# Reading a nanobody interface, change by change

The starting design is a nanobody modelled against a bacterial DUF4442 domain-containing protein. It sits across a patch of the target's strands and an adjoining loop.

Target: MNRLRKLFTERTRESFSLRWFGLTKIPLLSYVGISVAEVSPERMVVRIPLRRRTRNHLGSMYFGVLCVGADCAAGALAMYLIRRQPEHIALVFKDFNAGFLKRAEGEVEFCCSQGKEIADLVAQAAASDERVERQVEVIATVPSSGLEPVARFKLTLSLKKRAKPGQSGQAIAAS

Starting design: QVQLQESGGGLVQPGGSLRLSCAASGTTSSYINWGWYRQAPGKERELVASINFRDRIHYAESVEGRFTISRDNVKNTLYLQMNSLKPEDTAMYYCRDLVSDSWGQGTQVTVSS

Numbering is sequential along each chain, without an antibody scheme. All structures and effects here are computed predictions, plausible but untested by experiment.

In CDR2, the binder's F53 rests on target strand residues R43, V45 and C111, while S50, N52, R56 and H58 gather around L147 in the target's loop. Framework Y37 and CDR3's R96 hold target E148, and the binder's backbone at L98 and V99 hydrogen-bonds to target R152. Each mutant is compared with the reference, the best design so far.

## The CDRs across the strands and loop

Problem: What does N33I/R54S/H58Y/L98M, spanning all the CDRs, do?

Solution: It brings a predicted gain and becomes the reference. The pose shifts. Position 33 moves from target I139 to L147, Y58 leaves L147 for S145 and G146, and M98 adds E148 to its P149 contact. S54 trades salt bridges to target E38 and E109 for a hydrogen bond to E38, escaping the like charge of R47. Binder D101 loses its salt bridge. No single change can take the credit.

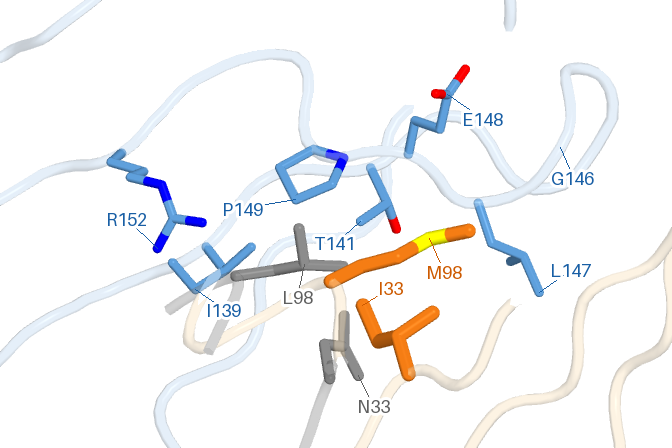
L98M and N33I near target I139, L147, E148 and P149, with old side chains gray, new ones orange and target residues blue. Here and below, any dashes link polar atoms that lie close in one sampled model; some don't hold up in repeat predictions, and the text doesn't count them.

Problem: How does I33P/F53Y, in CDR1 and CDR2, fare?

Solution: It is predicted to bind worse. Y53's hydroxyl finds target E109, but P33 loses isoleucine's contact with L147. Proline also restricts the backbone, which may outweigh the new hydrogen bond.

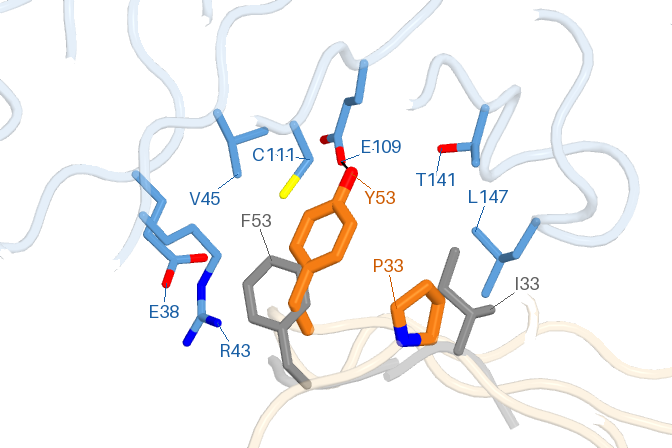
F53Y and I33P with target R43, V45, E109 and L147.

Problem: What follows from Y31D/I51L, in the same CDRs?

Solution: Predicted binding is about level, so the reference stays. D31 gives up tyrosine's packing against target R43, C111 and S113, suggesting that this ring is dispensable. Either residue at 51 only grazes target L147.

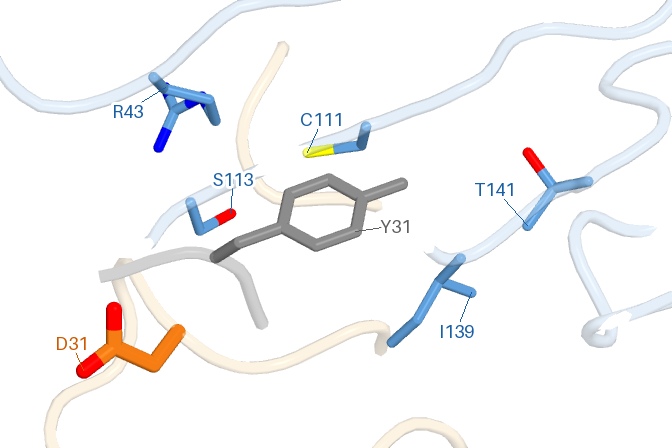
Y31D beside target R43, C111 and S113.

Problem: What about Y31F in CDR1 with M98T in CDR3?

Solution: The predicted loss is large, and no reliable pose emerges. Since position 31 tolerates aspartate, suspicion falls on T98, whose short, branched side chain may not replace methionine against target E148 and P149.

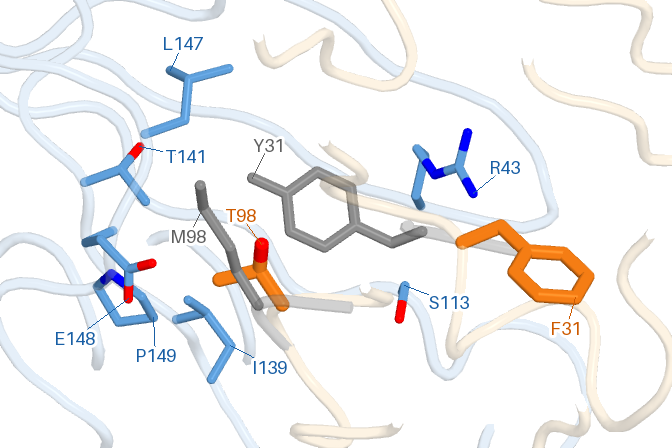
M98T and Y31F with target E148, P149, R43 and S113.

Problem: Where does S30I/I51F, enlarging residues in CDR1 and CDR2, lead?

Solution: It is predicted to bind far worse, with no dependable placement. In the reference, S30 bonds to target R43 through its backbone and I51 hardly reaches the target, so side-chain contacts do not explain the result.

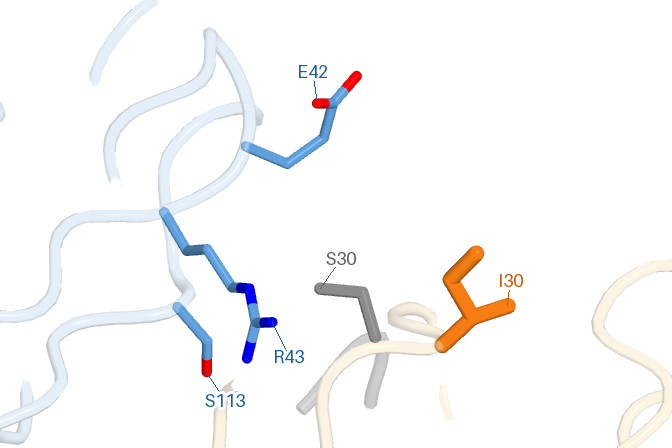
S30I near target E42, R43 and S113.

Problem: What happens with Y31S/F53Y?

Solution: This pair yields a predicted gain and is carried forward. S31 makes no lasting contact, while Y53 lies on target R43, V45 and C111 and hydrogen-bonds to E109. Binder R56 leaves both its salt bridge with E109 and the repulsion of target R47. Tyrosine plausibly suits a greasy patch with an acidic rim, though its earlier pairing with I33P shows that it guarantees nothing.

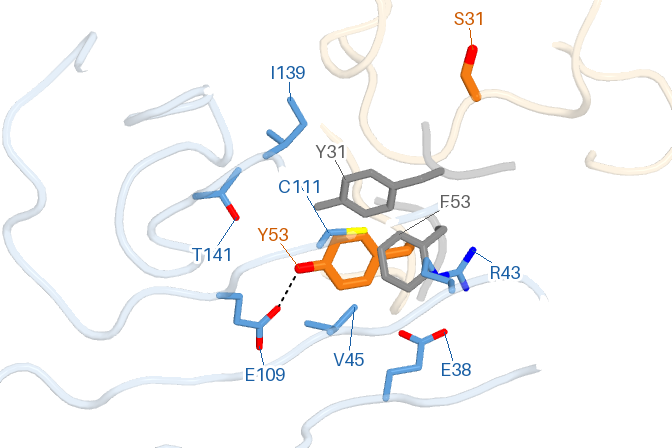
F53Y and Y31S with target R43, V45, E109 and C111.

## The charged patches and their neighbours

Problem: How does S54R/D101Y, in CDR2 and CDR3, compare?

Solution: The result is a predicted loss. Where S54 merely brushes target E38, R54 pairs with E109 but approaches the positive R11 and R47. Y101 packs against target R152, while binder R96 loses its salt bridge to E148. Either the repulsion or the broken pair could be responsible.

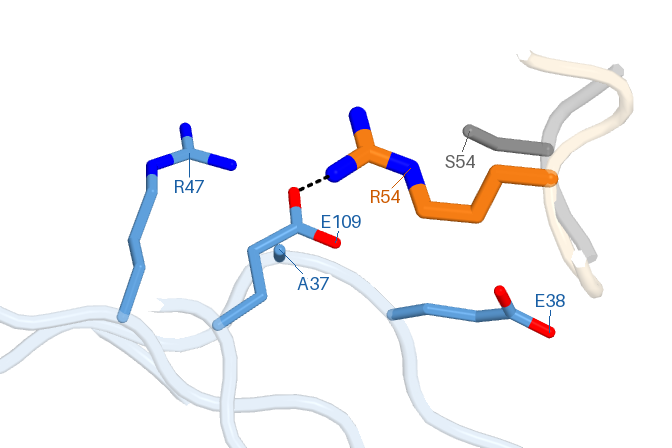
S54R among target E38, R47 and E109.

Problem: What comes of the conservative I33V/Y58F, in CDR1 and CDR2?

Solution: It is predicted to bind worse. V33 settles against target I139 and L147, but F58 keeps only L147 and lets go of G146. The binder's L47 and S50 also lose G146, suggesting that tyrosine helps seat this stretch of the target's loop.

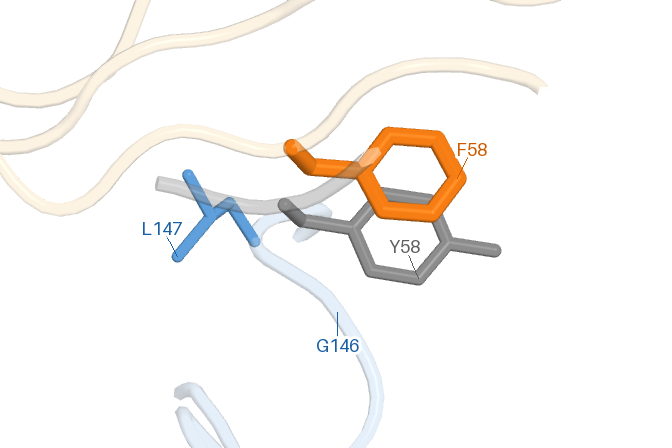
Y58F beside target G146 and L147.

Problem: And I32E/N52F, in those same CDRs?

Solution: A large predicted loss follows, without a credible pose. In the reference, I32 only skims the target, while N52 lies against target L147. A phenyl ring may crowd that spot, although the new charge at 32 could also matter.

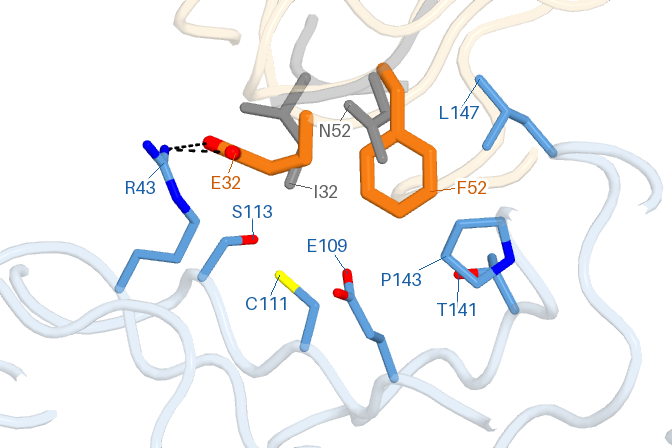
I32E and N52F with target R43, C111, S113 and L147.

Problem: What if S54R is paired with V99P in CDR3?

Solution: This mutant is predicted to bind worse. P99 keeps the backbone bond to target R152 and adds packing on I139. R54 again pairs with target E109 at the price of nearing R47, and the binder's L47, S50 and Y58 all release G146. Both S54R mutants lose, hinting that arginine is a poor trade here.

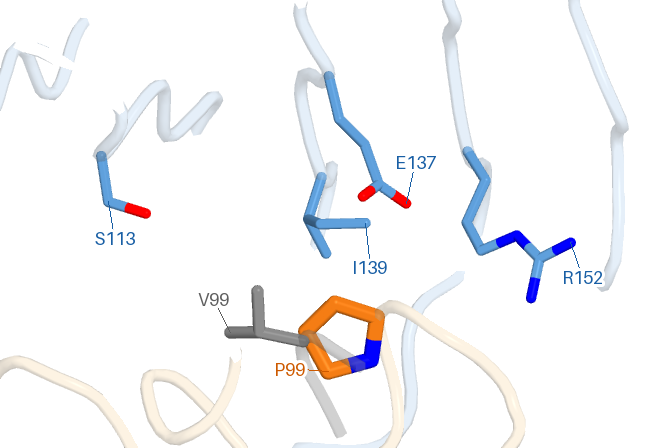
V99P near target E137, I139 and R152.

## Around the target's P143–P149 loop

Problem: What does I32N/N52K/R56Y/M98F do across the CDRs?

Solution: It is predicted to bind far worse, and the model cannot place it confidently. The changes disturb N52 on target L147, R56 on P143, and M98 on E148 and P149. Lysine's charge beside a leucine is one possible cause among several.

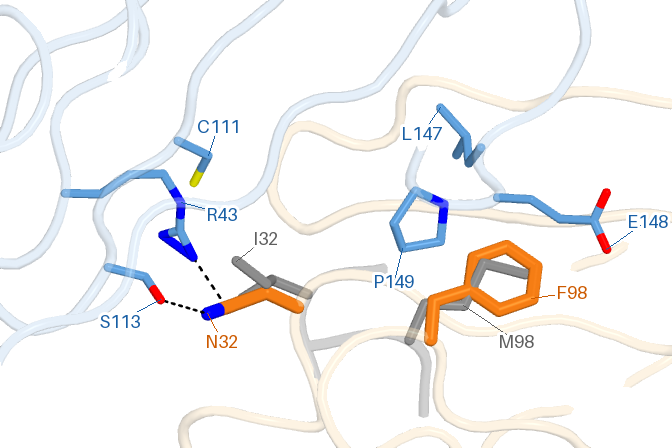
M98F and I32N with target E148, P149, R43 and C111.

Problem: How does R56Y fare alongside I57A, both in CDR2?

Solution: The pair is predicted to bind better and becomes the reference. Arginine at 56 packs on target P143, whereas tyrosine covers L147 too, and binder Y58 now reaches S144. A57 drops a marginal touch on L147. A flat ring against proline and leucine is a plausible source of the gain, though the changes are not separated.

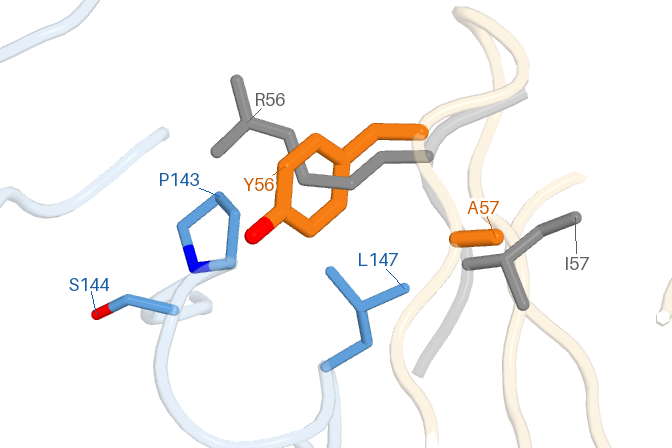
R56Y and I57A beside target P143, S144 and L147.

Problem: What is the effect of I33T/N52I/Y53Q/Y56F, mostly in CDR2?

Solution: The predicted loss is large, with no trustworthy pose. Q53 removes the ring that covers target R43, V45 and C111, and I52 puts a branched side chain where asparagine meets L147. Either may contribute, as may the other changes.

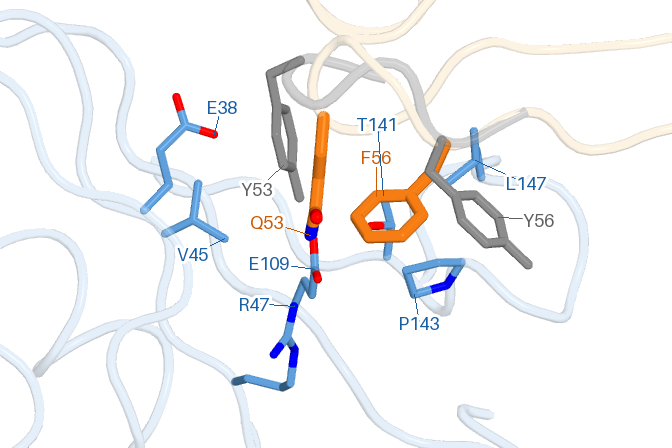
Y53Q and Y56F overlaid on the reference pose, with target V45, E109, P143 and L147.

Problem: What about I33V/Y58N/R96L/V99Y, touching every CDR?

Solution: It is predicted to bind far worse and finds no convincing placement. L96 cannot form arginine's salt bridge with target E148, and N58 lacks the ring that lies along S144 to G146. Losing these together may undo the hold on the loop.

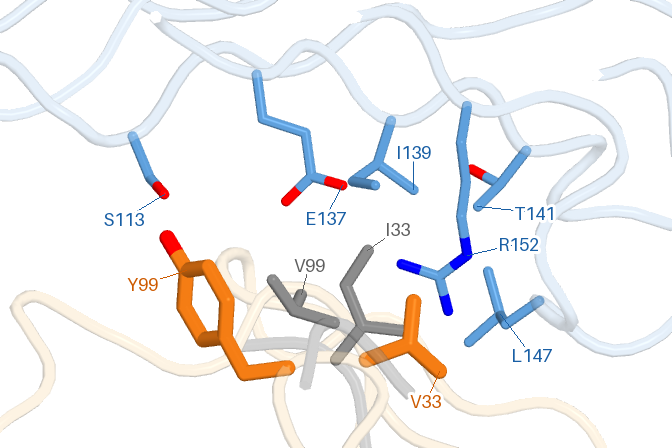
V99Y and I33V overlaid on the reference pose, with target E137, I139, L147 and R152.

Problem: How does N52V/R96H, in CDR2 and CDR3, turn out?

Solution: It gives a large predicted loss and an uncertain pose. Histidine is shorter than arginine and mostly neutral, so it is unlikely to preserve the salt bridge to target E148. Valine also replaces asparagine against L147, so the blame cannot be assigned.

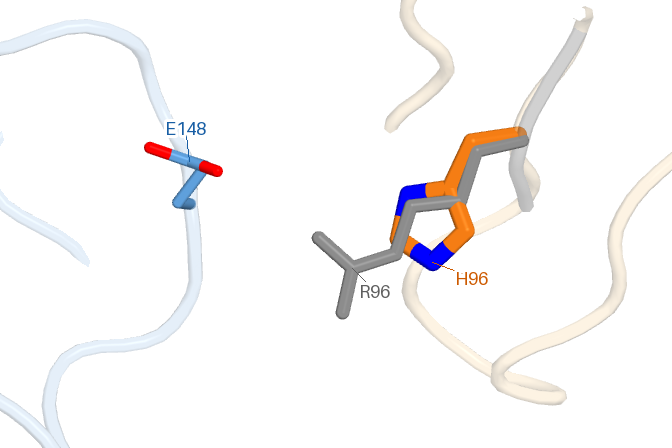
R96H overlaid on the reference pose beside target E148.

Problem: What does I51Y/Y56F do within CDR2?

Solution: It is predicted to bind worse. F56 still covers target P143 and L147, and Y51 grazes L147 as isoleucine does. These essentially unchanged contacts leave the loss unexplained.

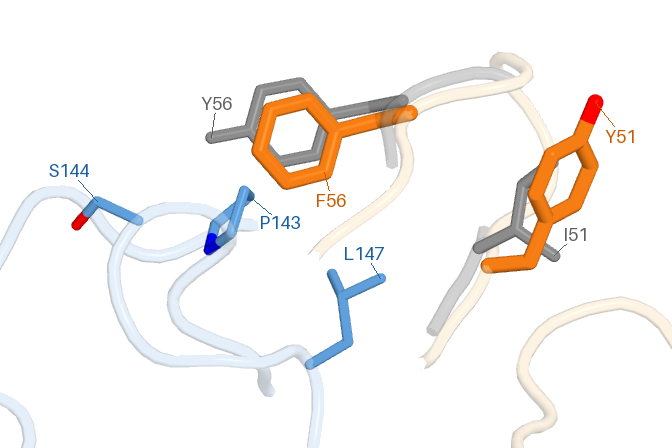
Y56F and I51Y near target P143, S144 and L147.

Problem: And if Y56F comes with S50R, also in CDR2?

Solution: Here the predicted loss is large, and no pose is reliable. Small S50 hydrogen-bonds to the backbone of target G146 and sits against L147, where arginine probably lacks room. F56 keeps its contacts in the previous mutant, making R50 the likelier cause.

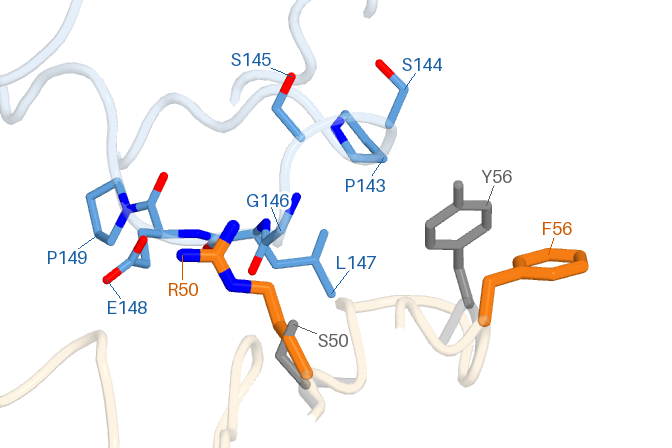
S50R and Y56F overlaid on the reference pose, with target P143 to P149.

Problem: What results from N52L/V99H, in CDR2 and CDR3?

Solution: It is predicted to bind far worse, with no clear docking position. Leucine might seem a natural partner for target L147, yet every mutant replacing N52 fares this badly, always alongside other changes. H99 might also disturb the backbone bond to target R152.

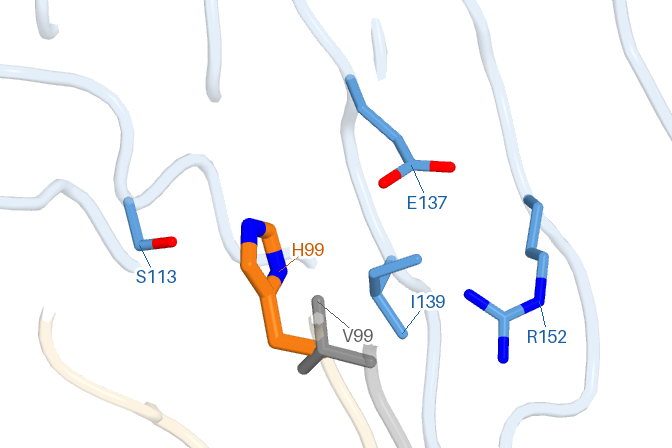
V99H near target E137, I139 and R152.

## The whole interface

The best design carries N33I/R54S/H58Y/L98M, Y31S/F53Y and R56Y/I57A. It is predicted to bind far better than the start, with moderate confidence in the modelled interface.

Final design: QVQLQESGGGLVQPGGSLRLSCAASGTTSSSIIWGWYRQAPGKERELVASINYSDYAYYAESVEGRFTISRDNVKNTLYLQMNSLKPEDTAMYYCRDMVSDSWGQGTQVTVSS

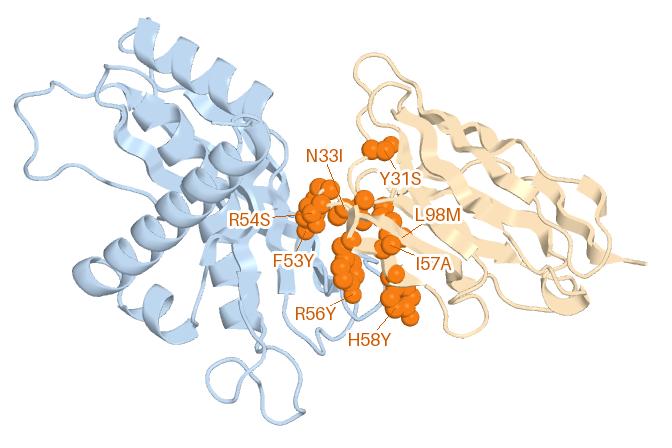
The final complex, with the target pale blue, the binder pale orange and side chains that differ from the start as orange spheres.

The predictions favor a binder that wraps the target's P143–P149 loop. That means small, polar S50 and N52 beside target L147, tyrosine at 56 over P143 and L147, and tyrosine at 58 along S144 to G146. The binder's framework L47 lies against target G146 and E148, while Y37 and the positive R96 engage E148. A flexible, nonpolar M98 covers target E148 and P149, and the backbone at 98 and 99 bonds to R152.

On the strands, the predictions favor tyrosine at 53, with its ring on target R43, V45 and C111 and its hydroxyl at E109. Binder positions 31 and 57 can be small.

They disfavor arginine at 54 near target R47, proline at 33, bulk at 50, replacing N52 or R96, and removing the hydroxyls at 56 and 58. Because every mutant combines changes, each of these preferences remains an inference.